The target was a DUF503 domain-containing protein, or possibly a single domain of it. Its site was a largely nonpolar face of beta strands, bordered by loops and the end of a helix.

The target sequence was: MHSTILTMNLSLPGCASLKEKRQRMGGLHERFGRNPAVAVCESGERDRLEASEWTFVVTGISQQKVDSLCSEIEEKLQRTVDGRVLDVSRQTL

The starting design, an 85-residue helical minibinder, was: EEEEEEEEEELDEDEAAYVVAMMILLIVEMKRGRFDEEDVEETLEDVEEFLQRNTPNAGDPEFKQLKRLFKIFKAMYEKAKKRKQ

The predicted pose of the binder on its target:
């Protein structure tokens, strides 16, 4: 089994309340966490309005499939998030 | 003639989400070289108990996700412990 830890740091410009932050971040866990190959949670910056950190643990039967899924997550998140992706890091295990 | 047991037929989704989040947060700490062994050992026990209680749900996709994550969590901990020596 192959696995990679994908960490993404987000900027949420203009986010003015925790309610708005939850709305802008809503659905990430459900959107990505329903895939048995992907485990996900917000892993940092929970107490800030204009930032959020999310970590994905991605698994698969080959590193190529893991890398493809990581790229899919990154592209989908960049396209759909109400904010900006500031940093992406991967650590292969 | 039959025992009425019960209510553990379905996987508790809230507890599953909680143990997933605990493991991910500790994986991040271990990746960064900053982890508390007592927190990790406690989480190992909690996840093992959760998996044991939910063995009837072994075909459930969420159970499979948890079991995959747990293998990764244990492997990272063993690697992190060796680095401290």

Every structure and binding effect described here came from prediction rather than experiment. The binder laid its first and third helices against the site. Each variant was built on the best design so far, the incumbent, and compared with it. Substitutions were always in the binder, and the residues they touched were the target's.

The first variant was Q65->K. In the third helix, Q65 had hydrogen-bonded to the target backbone at G33, N35 and V38, and packed against P36, V38 and A39. The variant ranked far worse, and no reliable binding pose emerged. Lysine probably could not reproduce the hydrogen bonds of a neutral amide.

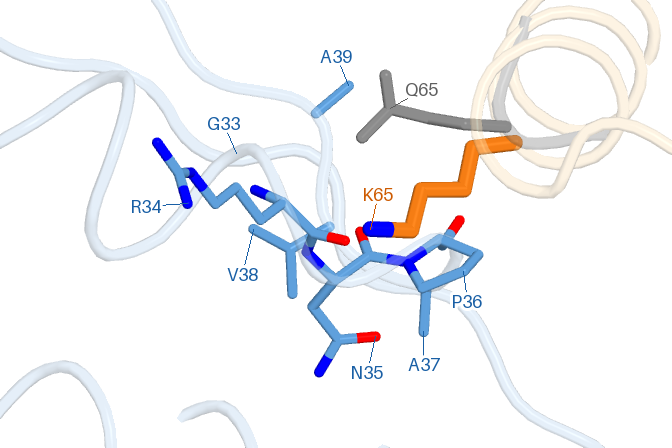
Q65->K is laid onto the earlier pose near target G33 to A39, with the old side chain gray, the new one orange and target residues blue. Here and below, any dashes link polar atoms that lie close in one sampled model; the description keeps to bonds found in a majority of the models.

Next came I24->V, K31->H and L69->F. I24 had rested on target A39, V40, C41 and T55, K31 on I5 and Q91, and L69 on A39 and V57. Together they were expected to reduce affinity. The pose became uncertain; shrinking one nonpolar side chain while enlarging another may have spoiled the fit.

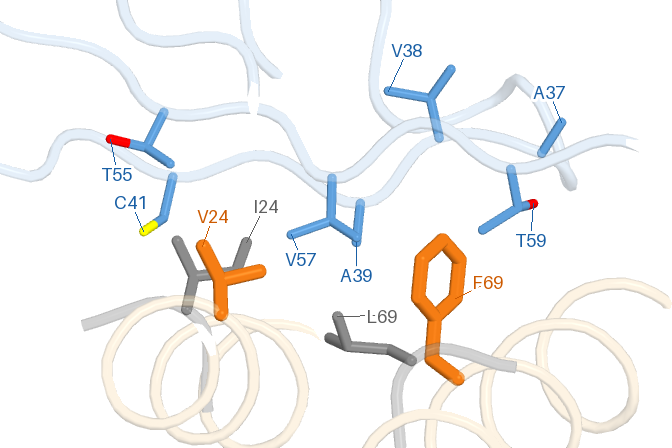
I24->V and L69->F are shown with target A39, C41, T55 and V57.

Another variant combined I24->V with Q65->W and R68->V, altering the strand contact, the backbone hydrogen bonds and R68's contact with target M1. It was predicted to be very harmful. No dependable pose remained, and losing the glutamine amide was a plausible cause, though not an isolated one.

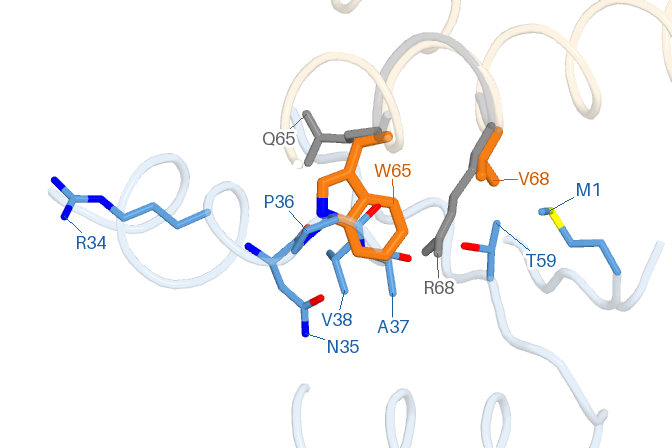
Q65->W and R68->V are laid onto the earlier pose near target M1, P36 and V38.

E62->Y and K79->R changed third-helix residues that had no steady target contact. This pair ranked better and became the incumbent. Y62 packed against target H29, G33 and R34, while R79 grazed L93. Elsewhere, binder E13 formed a salt bridge with R34, K64 met P36, and R68 hydrogen-bonded to T59. The aromatic ring may have extended the interface, although the substitutions were not tested separately.

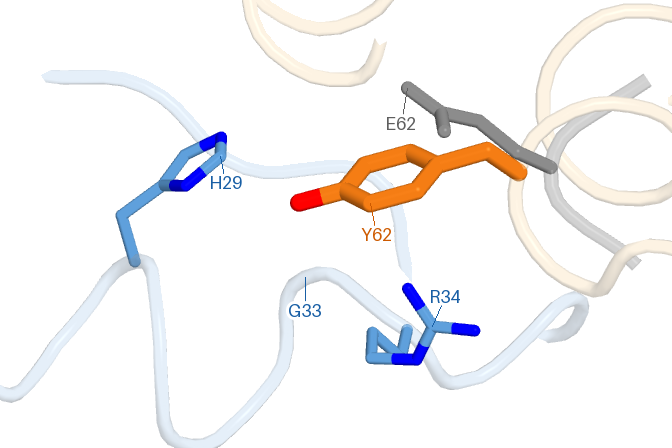
E62->Y is shown with target H29, G33 and R34.

A17->H was then paired with L69->F. A17 had only brushed target H29, whereas L69 sat on A39 and V57. A large loss of affinity was predicted, and the binder could not be placed reliably. Both variants containing F69 had now lost ground, suggesting, without proving, that a ring was too bulky there.

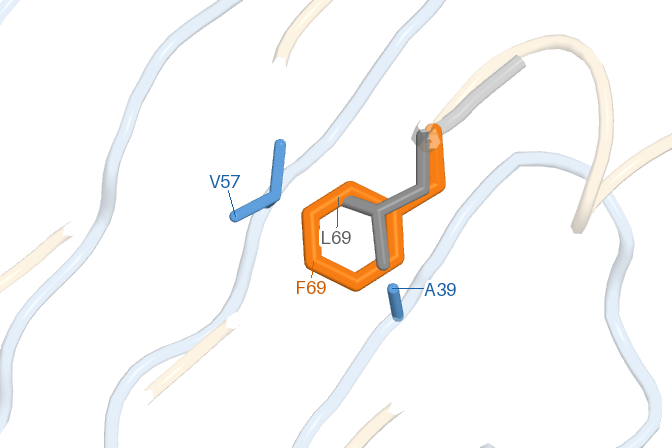
L69->F is laid onto the earlier pose beside target A39 and V57.

The next set was A21->I, L25->M and R68->K. A21 had touched target C41, L25 had touched S43, and R68 had packed on M1 and P36 while hydrogen-bonding to T59. It ranked far below the incumbent. Without a trustworthy pose, the contacts could not say which substitution was responsible.

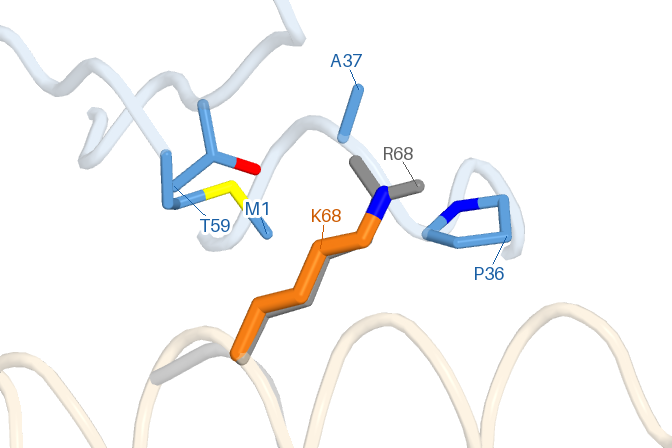
R68->K is laid onto the earlier pose near target M1, P36, A37 and T59.

L44->I altered a second-helix residue with no steady target contact. It was predicted to be harmless but no help, and the incumbent stayed. I44 made no contact either, as one might expect of a conservative exchange away from the site.

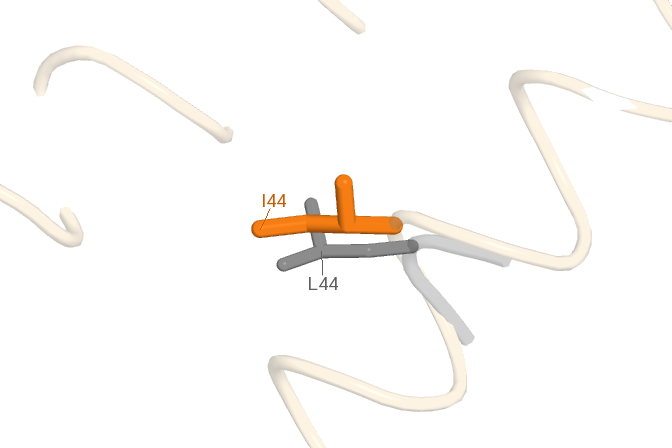
L44->I is shown with no target residue close enough to draw.

I72->V removed one carbon from a third-helix residue packed against target S3 and V57. This was expected to enhance affinity, and it was carried forward. V72 kept the V57 contact, binder R68 gained A37, and binder P61 left P36. The smaller branched side chain may have let the helix settle more comfortably.

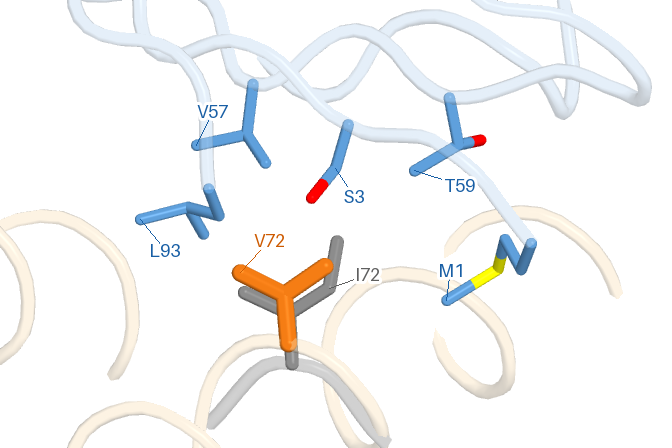
I72->V is shown with target M1, S3, V57, T59 and L93.

Then came I24->Y, P61->D and R79->K. I24 had lain on the target strands around C41, P61 on R34, and R79 on L93. The combination ranked much worse, leaving no credible pose. Tyrosine could have crowded the strands, though the other substitutions may have contributed.

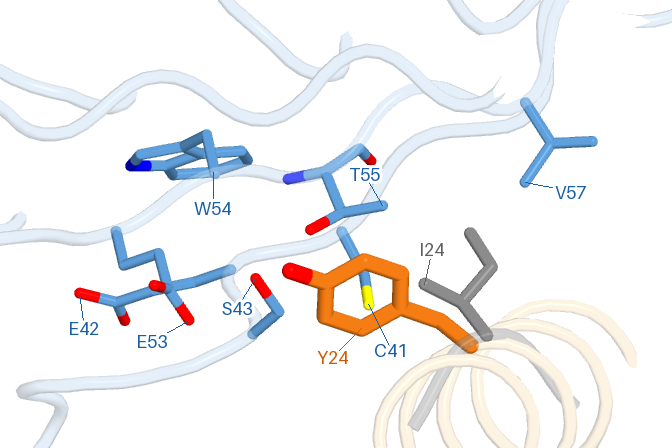
I24->Y is laid onto the earlier pose near target C41, T55 and V57.

Q65->E returned to the glutamine that bonded to the target backbone at G33, N35 and V38. The prediction was strongly harmful, again without a reliable pose. Glutamate has nearly the same shape but cannot ordinarily donate a hydrogen bond. With the lysine and tryptophan variants, this pointed to a need for the neutral amide itself.

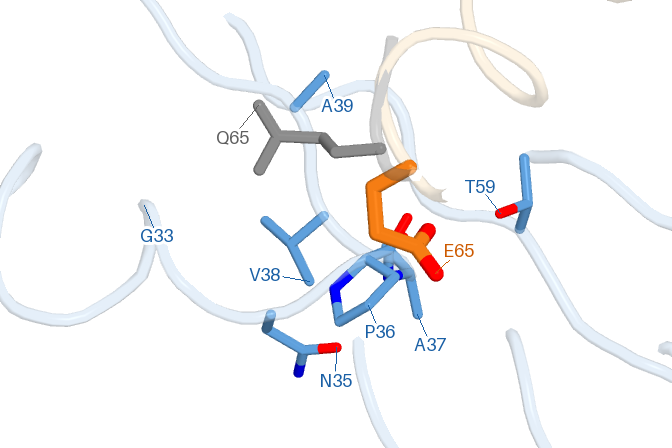
Q65->E is laid onto the earlier pose near target G33, N35, P36 and V38.

R68->N came with M76->L. R68 had packed on target M1, P36, A37 and T59, also hydrogen-bonding to T59, and M76 had touched L93. The pair ranked worse. N68 bonded to the P36 backbone and packed on T59, L76 kept L93, and binder K31 gained I5. Reduced packing at position 68 may have outweighed those contacts.

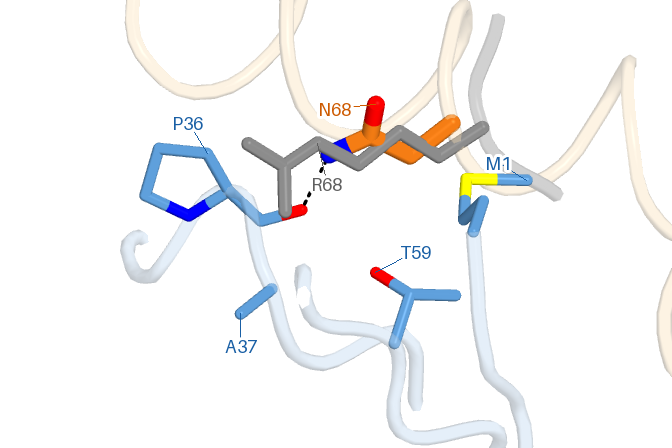
R68->N is shown with target M1, P36, A37 and T59.

P61->R and R68->P followed, replacing the proline against target R34 and that same arginine beside P36 and T59. They were expected to reduce affinity sharply. The binder adopted a different pose, with R61 grazing Q91 and P68 on T55. Proline lacks a backbone amide hydrogen and may have distorted the third helix.

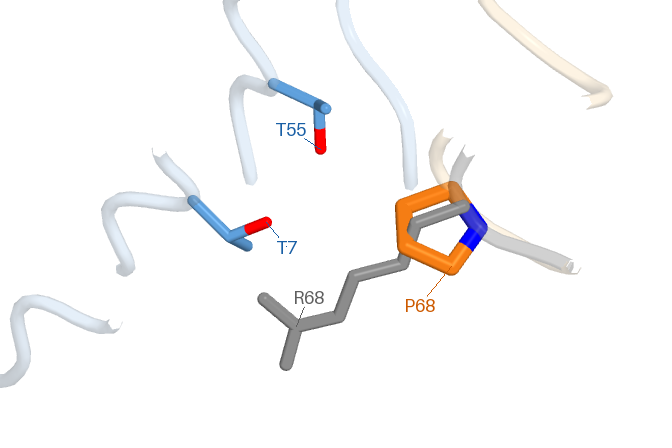
R68->P is shown near target T7 and T55, with the old binder laid onto the new pose.

R32->Y replaced a first-helix arginine that formed a salt bridge with target E53. It was predicted to be harmful. Y32 merely skimmed Q91, while binder V28 lost T55 and R68 lost M1. The cost probably reflected some mixture of the missing charge pair and looser packing.

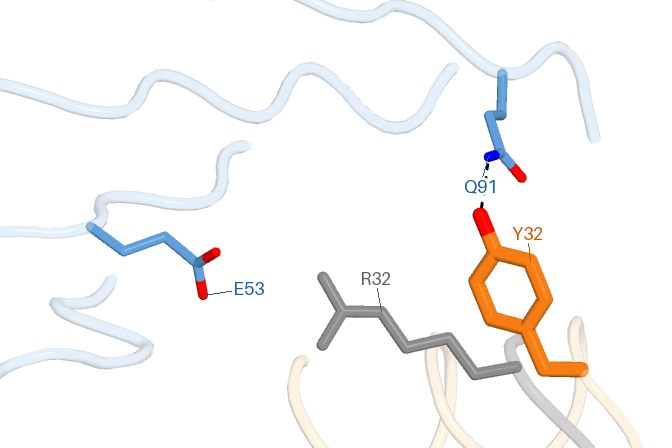
R32->Y is shown with target E53 and Q91.

V19->L, A21->E and V28->L all fell in the first helix. V19 had no steady contact, A21 touched target C41, and V28 touched T55. This variant ranked better and took over as incumbent. L19 stayed clear of the target, L28 kept T55, and E21 kept C41 while forming a salt bridge with R46. That charge pair and a fuller side chain at 28 may both have helped. Binder R68 lost M1 and R32 lost its bridge to E53, so that bridge was apparently dispensable here.

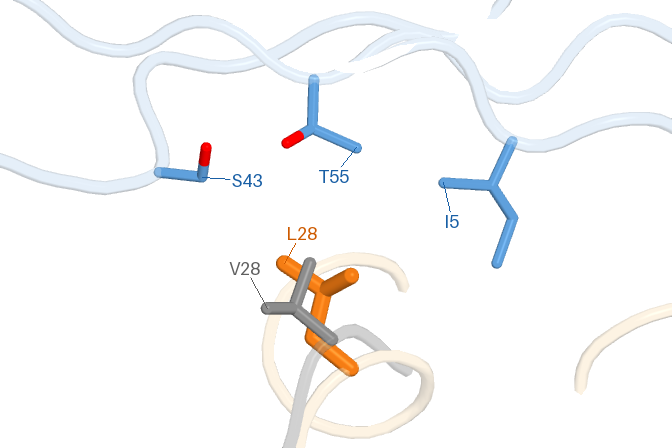
V28->L is shown with target I5, S43 and T55.

I27->M was joined by R68->I. I27 had barely reached target I5, while R68 packed on P36 and A37 and hydrogen-bonded to T59. Affinity was expected to rise, and both substitutions were kept. M27 reached V57, and I68 packed on P36 and T59. Binder I24 gained V57, V72 gained S3 and M76 gained I5, although P61 left R34. Broader nonpolar packing seemed to compensate for the lost hydrogen bond, but neither substitution could claim the credit alone.

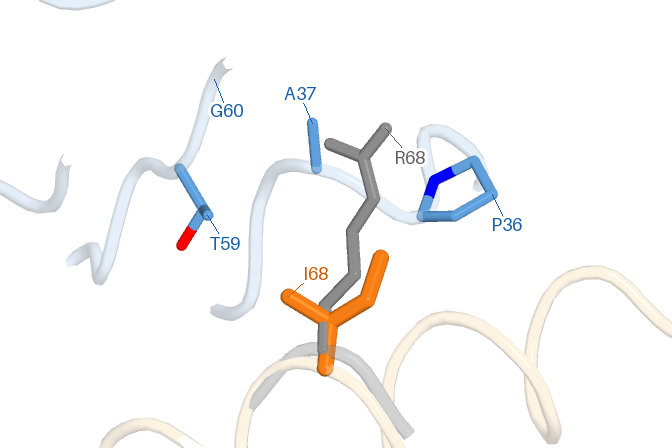
R68->I is shown with target P36, A37, T59 and G60.

D36->K reversed a charge in a binder loop that had no steady target contact. The variant ranked about level with the incumbent and was not kept. K36 also stayed away from the target, which probably explained the indifference.

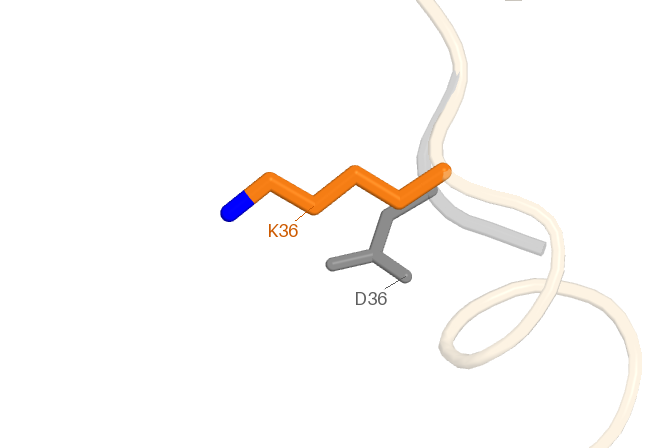
D36->K is shown with no target residue within drawing range.

I24->L was combined with V72->A. I24 had covered target A39, V40, C41, T55 and V57, and V72 had packed on M1 and S3. The pair was predicted to be severely harmful. The pose shifted: L24 lost T55, A72 only brushed S3 and L93, and binder Q65 stopped packing on V38. Leucine's different branching, alanine's small size, or both may have unseated the helices.

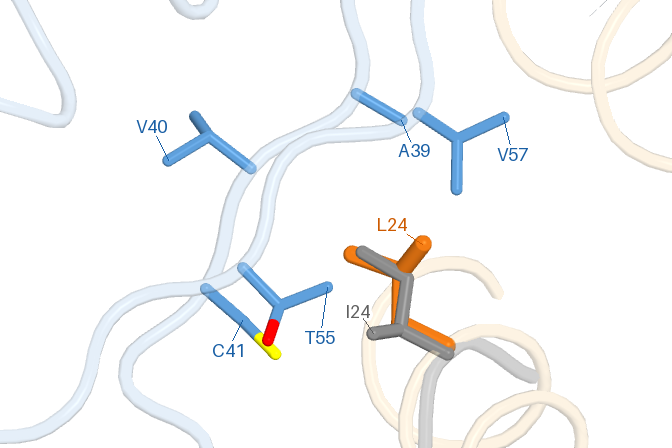
I24->L is shown with target A39, V40, C41, T55 and V57.

K31->L replaced a first-helix lysine lying against target Q91. No appreciable change in affinity was predicted, and the incumbent stood. L31 kept Q91 and added I5, so an extra nonpolar contact did not necessarily bring a gain.

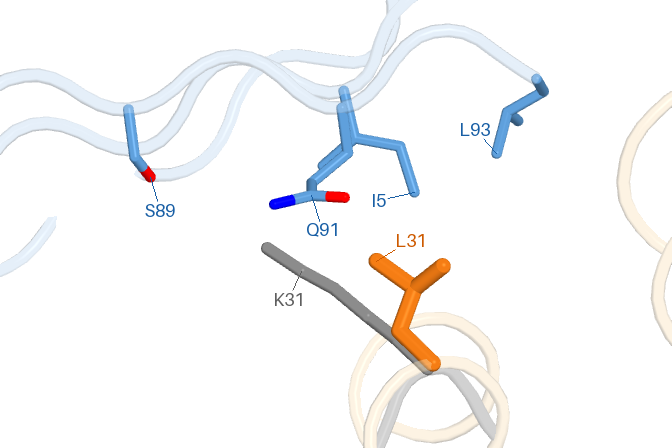
K31->L is shown with target I5, S89, Q91 and L93.

The best design overall carried V19->L, A21->E, I27->M, V28->L, E62->Y, R68->I, I72->V and K79->R. It ranked far better than the start, and its interface was predicted with confidence.

Its sequence was: EEEEEEEEEELDEDEAAYLVEMMILLMLEMKRGRFDEEDVEETLEDVEEFLQRNTPNAGDPYFKQLKILFKVFKAMYERAKKRKQ

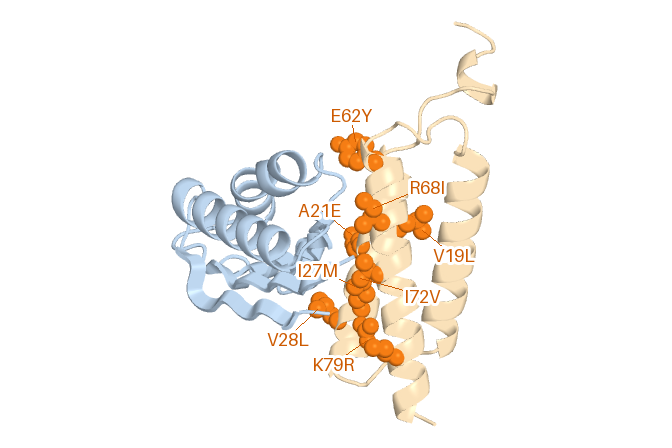
The final complex is shown with the target pale blue, the binder pale orange and side chains differing from the start as orange spheres.

So what did this target want? The predictions favored glutamine at binder position 65, hydrogen-bonded to the target backbone at V38, surrounded by closely fitted nonpolar side chains. From the first helix, I24 covered target A39 to C41, T55 and V57, supported by L25 on S43, M27 on V57 and L28 on T55. From the third, I68 met P36 and T59, L69 met A39 and V57, and M76 met I5 and L93. At 72, beside target M1 and S3, valine was preferred to isoleucine. At the rim, the favored design paired E21 with target R46, while position 31 accepted lysine or leucine.

The predictions argued most clearly against a charged replacement for Q65, and also against tyrosine at 32. More tentatively, since these came only in combinations, they discouraged replacing I24, placing a ring at 65 or 69, putting proline at 68, or shrinking 72 to alanine.